Substitutions in an antibody Fv against a DUF3024 domain-containing protein

The target was a DUF3024 domain-containing protein from Actinomadura: MGQTSLIRYRVRRAVQHRYLEWRALRNRDIVMAHLDALVPPLERRGWRCVKTYEPDVVPVRVPLLRIYGADIAMTLCVLAVPYGLWSYYEAARGRDAWFCPCGDAEWAAETVDEFLRERSSTR

The starting Fv, with each chain numbered sequentially, was: VH: EVQLVQSGAEVKKPGASVKVSCKASGYSANGSVIHWVRQAPGQGLEWIGGIIRGSGETIYRRKFQGRVTMTADTSTSTVYMELSSLRSEDTAVYYCARQKRTYFGYWGQGTLVTVSS VL: DVQVTQSPSSLSASVGDRVTITCRSSQSDPLNDPRKFLSWYLHKPGKAPQLLIYEASRRASGVPDRFSGSGSGTDFTLTISSLQPEDFATYYCMQLGFYRATFGQGTKVEIK

Predicted starting complex, target first:
């Protein structure tokens, strides 16, 4: 990939990411409801959850759910996807990655649990 | 342990409809996205569509839009795929598959649907 | 929508051979790394497809070390380092775009 093609890819990615963040911020109630729904089933599976919905530092960020185990951690947010739907994303500074659908918090928690156990055991 | 068990083989005439079931068994069997994939004789795997159980939302491959209906019965942990206006080229083995994050981790055993005069 | 092109469509090989199958995706979501959405399946007549590789390079549980996956951008490769008798099957790559899946055309690996 040439340098010009890589720059265009990075700009397109940044624009798309900012658009999705803007949509999430305009729909905070929906986003927070999906994150809230995930907490009880995660806690039942032994994970500690920390909600960061109102960040202390500007600029304002999308709501985040931080999930902790003994030696591992993960941060989720909720962003829009096609078909009028919402999904959990693994949040990373500017490199959010789609993780799984919203709408079934028990299944999503099982998916998070399996993912974190797999990641931990491969270290 | 999650297993997907499909209904038995079907023989249908052209113009009829077929409804194939896929029952998830085991604890936490209510996966949120169940997909349907078929393989006609001599052909590759072909994605038909999927259903998001929690919302009931369906997403169909454009080729099947208008002929396929997917539904879910959460009380029995069963999803259904109905294909109408059957043609001989719809003869295939139909599989259900459970999406696990970014891949299909569990597959049903397959259901042979034969469309013949 | 995403198009997935797989090559070759078939190949003949002997036990012990190194086999390489390629898969090319037509598009990637700039926000999501296409490697995370690319998986490989083995399919034998009369059996359900079996997951081999997920996230382009991770082996599924129980899959032997001779199977490996790699790739960058939109180009991906499945390699079988030393073909075994049970490996004669049809192999598929699949790209997931959120809820939509696209399979490659398949690669039939035949003995002799």
């Amino acid at each position: 990939m040439g340098q010009t093609s890589l720059i265009r890819y990075r700009v397109r990615r940044a624009v798309q990411h900012r658009y999705l963040e803007w949509r999430a911020l305009r729909n905070r109630d929906i986003v927070m409801a999906h994150l809230d729904a995930l907490v009880p089933p995660l806690e039942r599976r032994g994970w500690r959850c920390v909600k960061t919905y109102e960040p202390d530092v500007v600029p304002v960020r999308v709501p985040l759910l931080r999930i902790y185990g003994a030696d591992i951690a993960m941060t989720l947010c909720v962003l829009a996807v096609p078909y009028g739907l919402w999904s959990y994303y693994e949040a990373a500074r500017g490199r959010d990655a789609w993780f799984c659908p919203c709408g079934d918090a028990e299944w999503a928690a099982e998916t998070v649990d399996e993912f974190l156990r797999e990641r931990s055991s491969t270290r | 342990e999650v297993q997907l068990v499909q209904s038995g083989a079907e023989v249908k005439k052209p113009g009829a409809s077929v409804k194939v079931s896929c029952k998830a068994s085991g604890y936490s069997a209510n996966g949120s996205v169940i997909h349907w994939v078929r393989q006609a004789p001599g052909q590759g795997l072909e994605w038909i569509g999927g259903i998001i159980r929690g919302s009931g939302e369906t997403i169909y491959r454009r080729k099947f839009q208008g002929r396929v209906t997917m539904t879910a019965d959460t009380s029995t942990s069963t999803v259904y795929m109905e294909l109408s206006s059957l043609r001989s080229e719809d003869t295939a083995v139909y599989y259900c598959a459970r999406q696990k994050r970014t891949y299909f981790g569990y597959w049903g055993q397959g259901t042979l649907v034969t469309v013949s005069s | 929508d995403v198009q997935v092109t797989q090559s070759p469509s078939s190949l003949s090989a002997s036990v012990g051979d190194r086999v390489t199958i390629t898969c090319r995706s037509s598009q990637s979501d700039p926000l999501n790394d296409p490697r995370k959405f690319l998986s490989w399946y083995l399919h034998k007549p009369g059996k359900a497809p079996q997951l081999l590789i997920y996230e382009a390079s991770r082996r599924a549980s129980g899959v032997p070390d001779r199977f490996s996956g790699s790739g960058s951008g939109t180009d991906f490769t499945l390699t079988i380092s030393s073909l075994q008798p049970e490996d004669f099957a049809t192999y598929y790559c699949m790209q997931l775009g959120f809820y939509r899946a696209t399979f490659g055309q398949g690669t039939k690996v035949e003995i002799k």

All structures and effects on binding were computed, and none was tested in the laboratory.

In the first round, glycine in place of light Asn32, in CDR-L1, was predicted to be neutral. The asparagine had hydrogen-bonded to the backbone of target Trp98, whereas the glycine backbone bonded to target Arg13. New contacts elsewhere, including a salt bridge from light Lys36 to target Glu90, may have offset the loss. The starting design remained the parent.

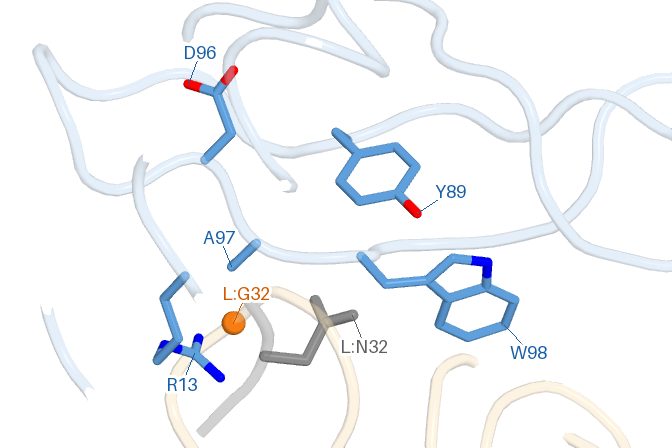
Glycine (orange) in place of light Asn32 (gray), with target Arg13, Tyr89 and Trp98 in blue. Each close-up shows one of several predicted models, with close polar atoms joined by dashes; a bond that most other predictions lack is treated as absent in the text.

Isoleucine in place of the neighbouring light Leu31 left predicted affinity about level. Leucine had rested against target His17 and Tyr89, while its isomer lay along the target helix at Gln16, His17 and Leu20. This apparently even trade was not kept.

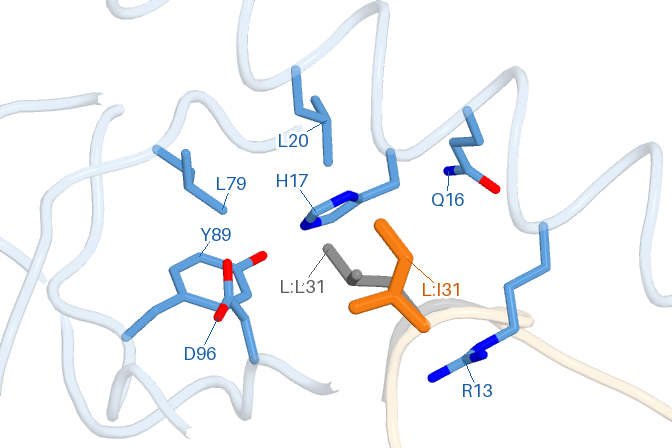
Isoleucine in place of light Leu31, with target Gln16, His17, Leu20 and Tyr89.

Leucine in place of heavy Ile52, in CDR-H2, was predicted to be tolerated, without gain. Either side chain only grazed target Leu85, so its branching probably mattered little. Light Pro30 lost its backbone hydrogen bond to target Arg13 at no evident cost, and the parent was unchanged.

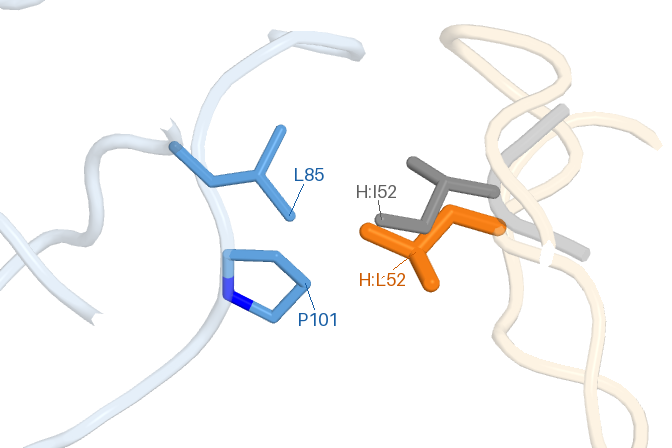
Leucine in place of heavy Ile52, with target Leu85 and Pro101.

Threonine in place of heavy Ser28, in CDR-H1, made binding about equally likely, by the model. With its extra methyl group, threonine packed against target Glu110, which serine had scarcely reached. However, hydrogen bonds from light Asn32 to target Trp98 and from light Tyr54 to target Glu118 disappeared. Serine stayed.

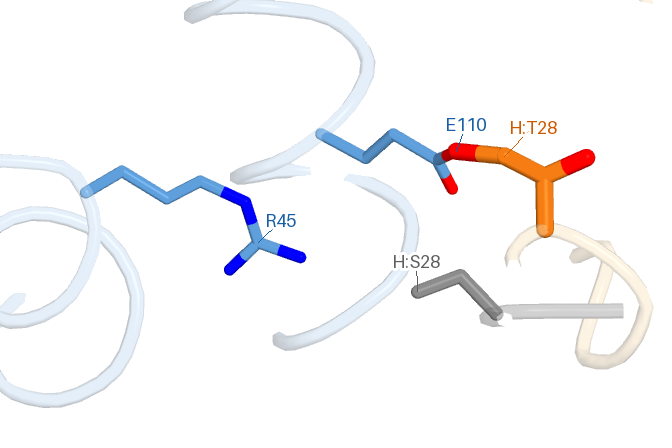
Threonine in place of heavy Ser28, with target Arg45 and Glu110.

Round five put asparagine in place of heavy Ser32, also in CDR-H1, and the predicted effect was neutral. Both residues leaned on target Trp107, and the amide found no new hydrogen-bond partner on the target. It was not carried forward.

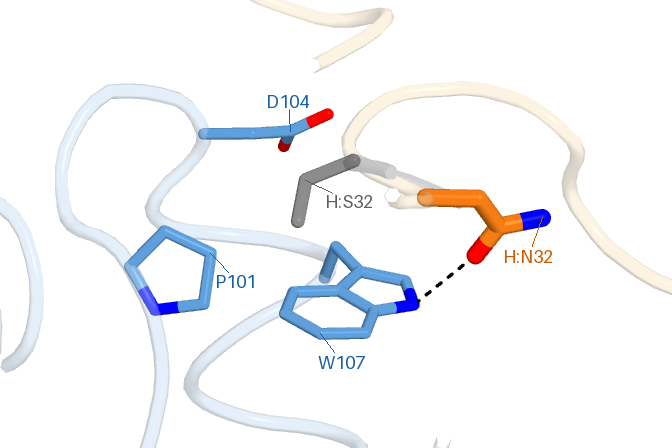
Asparagine in place of heavy Ser32, with target Pro101, Asp104 and Trp107.

With glycine in place of heavy Ser32, predicted affinity rose sharply. The position exchanged its packing against target Trp107 for a backbone hydrogen bond to target Asp104. CDR-H2 engaged the same target loop: heavy Ile52 packed against Gly103, the heavy Gly54 backbone bonded to Asp104, and heavy Ser55 made a main-chain hydrogen bond with Gly103. Removing the side chain probably let both CDRs settle against this loop in a way that serine and asparagine had not allowed. This design became the parent.

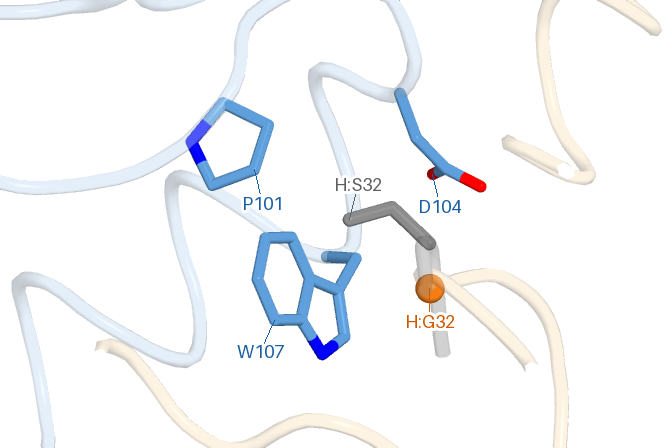
Glycine in place of heavy Ser32, with target Pro101, Asp104 and Trp107.

Phenylalanine in place of light Leu31 was predicted to be neutral. In this parent, leucine touched target Gln16 and His17. The ring kept only His17, and light Pro30 lost its backbone hydrogen bond to target Tyr9. The site seemed to accept extra hydrophobic bulk without rewarding it, and leucine was retained.

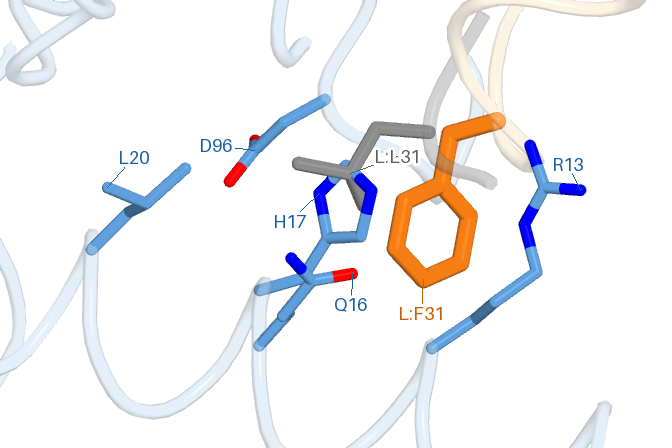
Phenylalanine in place of light Leu31, with target Arg13, Gln16, His17 and Leu20.

Serine in place of light Asn32 made no appreciable difference to predicted affinity. The smaller polar residue preserved the hydrogen bond to the backbone of target Trp98. Beside it, light Leu31 traded target Gln16 for Tyr89 and gained a backbone hydrogen bond to target Arg13. The parent stood.

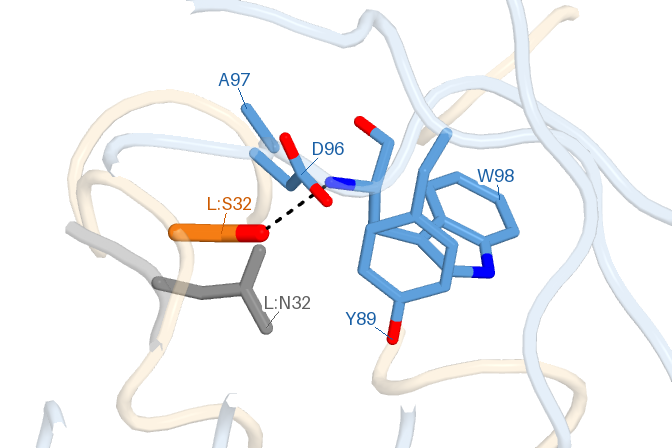
Serine in place of light Asn32, with target Tyr89, Asp96, Ala97 and Trp98.

In round nine, serine in place of heavy Gly31 was predicted to be beneficial. Glycine had only brushed target Asp104 and Trp107, whereas serine packed against target Glu106. Heavy Val33 moved from target Pro101 to Trp107, and heavy Gln99 gained both packing and a backbone hydrogen bond with that tryptophan. A closer fit to this helix plausibly outweighed the contacts lost, including that of heavy Thr102 with target Trp98. The serine joined heavy Gly32 in the new parent.

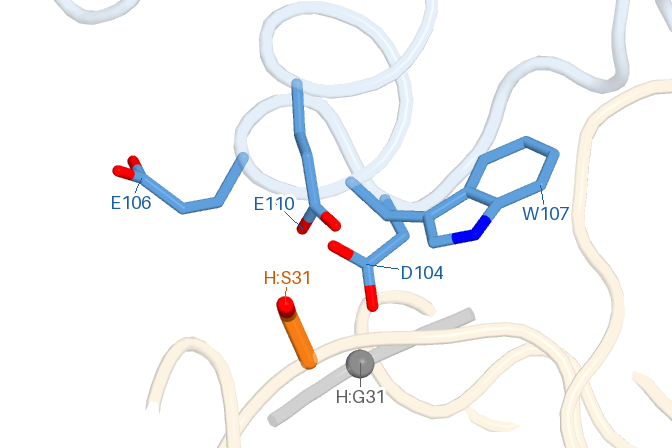
Serine in place of heavy Gly31, with target Asp104, Glu106, Trp107 and Glu110.

Tyrosine in place of light Phe98, in CDR-L3, was predicted to be tolerated but no better. Both rings sat against target Val81, Pro82 and Trp98. This nonpolar patch apparently had no use for the added hydroxyl, and phenylalanine stayed.

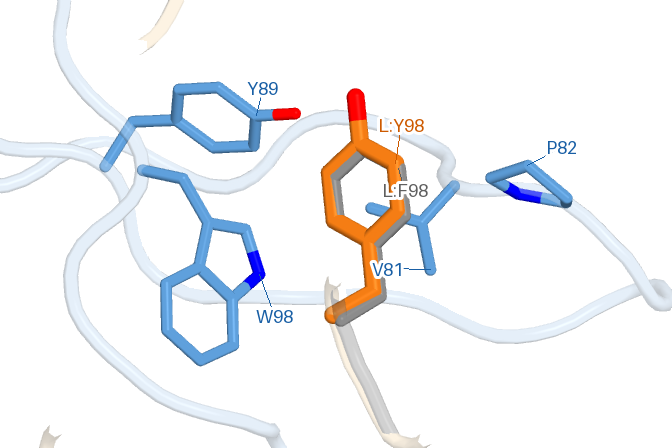
Tyrosine in place of light Phe98, with target Val81, Pro82, Tyr89 and Trp98.

Round eleven combined leucine in place of heavy Gly54 with aspartate in place of light Asn32, and the design was less likely to bind, by the model. Leucine packed against target Asp104 instead of bonding to it through the backbone, and heavy Ser55 lost its main-chain bond with target Gly103. The aspartate kept the hydrogen bond to target Trp98 and added contact with target Ala97. That made leucine the likelier cause, though the pairing did not isolate it. Neither was kept.

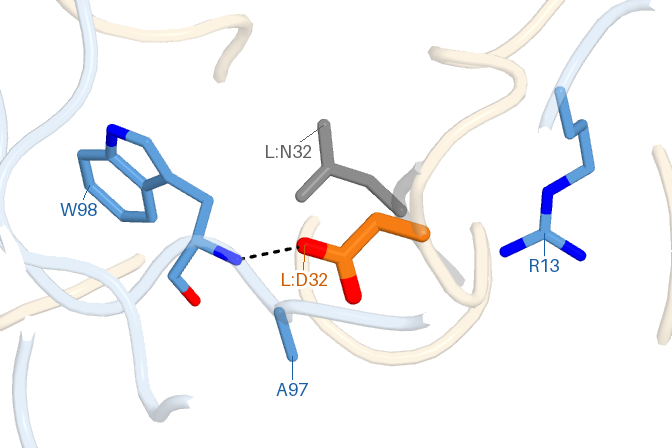
Aspartate in place of light Asn32, with target Arg13, Ala97 and Trp98.

Serine in place of heavy Gly54, on its own, was predicted to be strongly deleterious. It hydrogen-bonded to the backbone of target Gly103 and touched target Asp104, but glycine's backbone bond to Asp104 was gone. Heavy Ser55 also lost its packing and main-chain bond with Gly103. Both replacements thus coincided with loss of the same backbone pairing, suggesting that this turn needed glycine's conformational freedom. The contacts did not explain why serine fared worse than the leucine-containing pair. Glycine remained.

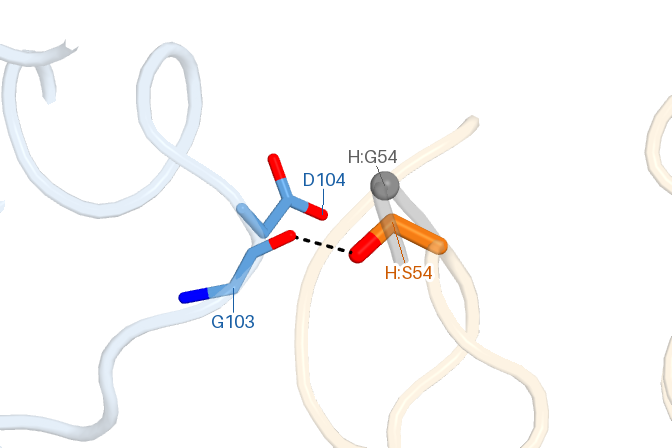
Serine in place of heavy Gly54, with target Gly103 and Asp104.

With lysine in place of heavy Gly32 and isoleucine in place of heavy Glu57, predicted affinity fell steeply. Lysine lay against target Pro101 and Trp107 without the backbone bond to Asp104, while isoleucine kept glutamate's contact with target Leu85 and added Tyr83. The Fv shifted on the target, separating heavy Val33 from Trp107 and heavy Ile52 from Gly103, and bringing heavy Arg101 near the like charge of target Arg119. Crowding by lysine would fit the earlier results at that position, but isoleucine may have contributed. The pair was dropped.

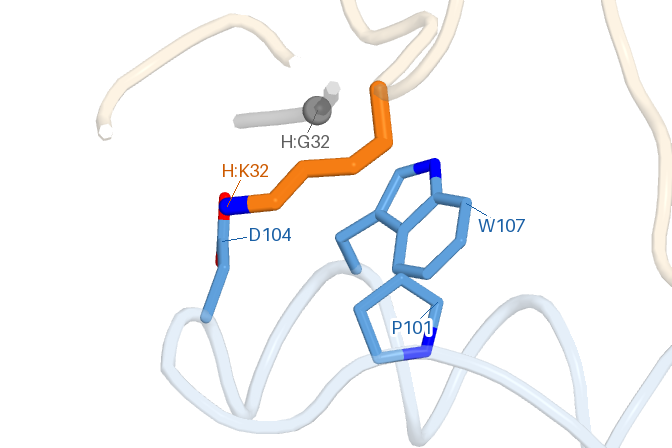
Lysine in place of heavy Gly32, with target Pro101, Asp104 and Trp107.

Asparagine in place of heavy Arg101, together with glutamine in place of light Pro30, was predicted to be severely damaging. The long CDR-H3 arginine had hydrogen-bonded to the backbone of target Phe99 and packed against Phe99, Thr111 and Phe115, whereas asparagine hardly reached the target. Proline had supplied packing and a backbone hydrogen bond at target Arg13, while glutamine made only glancing contacts. Either loss, or both, could have caused the fall, and the parent was retained.

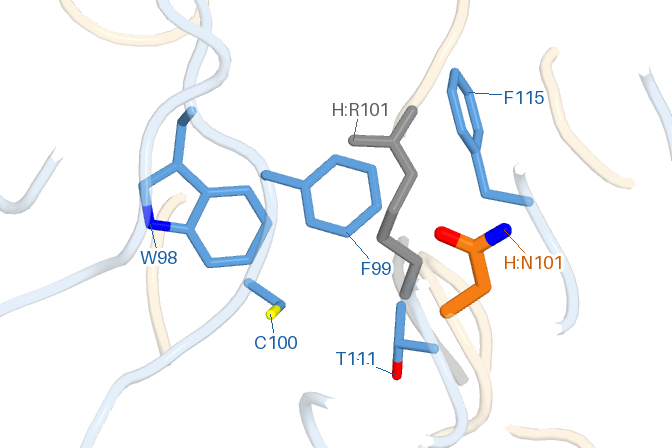
Asparagine in place of heavy Arg101, with target Phe99, Thr111 and Phe115.

Leucine in place of light Asn32 and alanine in place of light Tyr99 were jointly predicted to be advantageous. Leucine replaced the hydrogen bond to target Trp98 with packing against that residue, a natural partner for a nonpolar side chain. Alanine kept contact with target Pro101 but gave up tyrosine's packing against target Val81 and Leu85 and its hydrogen bonds to Ser87 and the Trp86 backbone. Elsewhere, light Ser28 gained a backbone hydrogen bond to target Arg12, light Leu31 met target Arg13, and heavy Ile52 met target Asp104. A better-seated CDR-L1 may have outweighed the losses, but neither substitution could be credited alone. Both were kept.

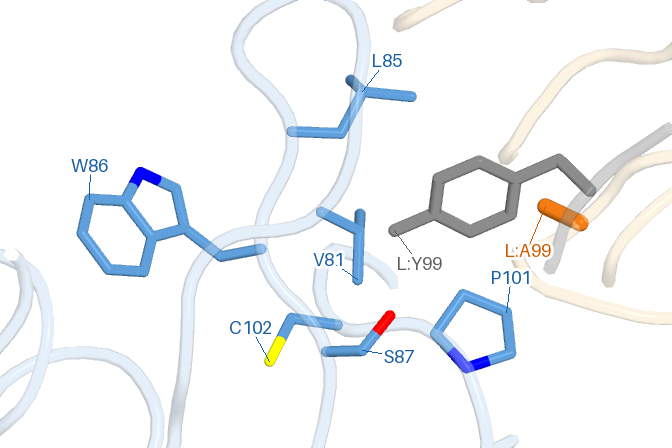
Alanine in place of light Tyr99, with target Val81, Leu85, Trp86, Ser87 and Pro101.

The best design carried heavy Ser31 and Gly32 with light Leu32 and Ala99, and was far more likely to bind than the start, by the model: VH: EVQLVQSGAEVKKPGASVKVSCKASGYSANSGVIHWVRQAPGQGLEWIGGIIRGSGETIYRRKFQGRVTMTADTSTSTVYMELSSLRSEDTAVYYCARQKRTYFGYWGQGTLVTVSS VL: DVQVTQSPSSLSASVGDRVTITCRSSQSDPLLDPRKFLSWYLHKPGKAPQLLIYEASRRASGVPDRFSGSGSGTDFTLTISSLQPEDFATYYCMQLGFARATFGQGTKVEIK

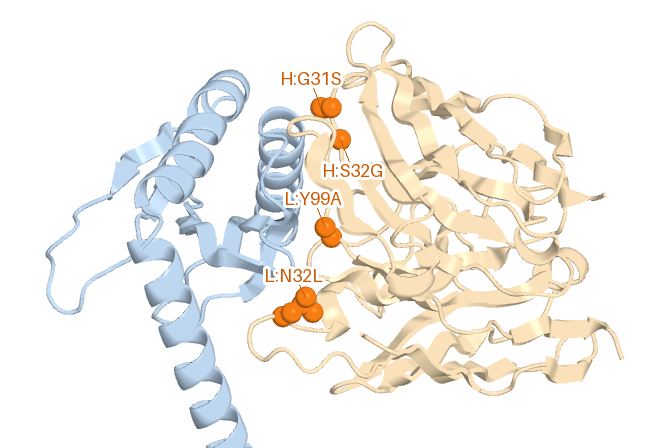
The final complex, with the target in pale blue, the binder in pale orange and the side chains that differ from the start as orange spheres.

The predictions favored, most clearly, a close backbone fit to the target loop at Gly103 and Asp104, with glycine at heavy positions 32 and 54. Beside that loop, heavy Ser31 met target Glu106, and heavy Val33 and Gln99 covered target Trp107. Basic side chains matched the acidic target helix, with heavy Arg98, heavy Lys100 and light Arg58 paired to Glu110, Glu114 and Glu118 respectively, although none was varied. Around target Trp98, the favored surface was nonpolar, built from light Leu32, light Phe37 and an aromatic ring at light position 98. Light position 31 accepted each hydrophobic residue tried, and light position 99 needed no tyrosine, at least alongside light Leu32.

The predictions argued against adding side chains at heavy positions 32 and 54, and against giving up the reach of heavy Arg101 together with the rigid ring of light Pro30. Swaps between similar side chains offered little, while every predicted gain came with new backbone hydrogen bonds beyond the substituted positions.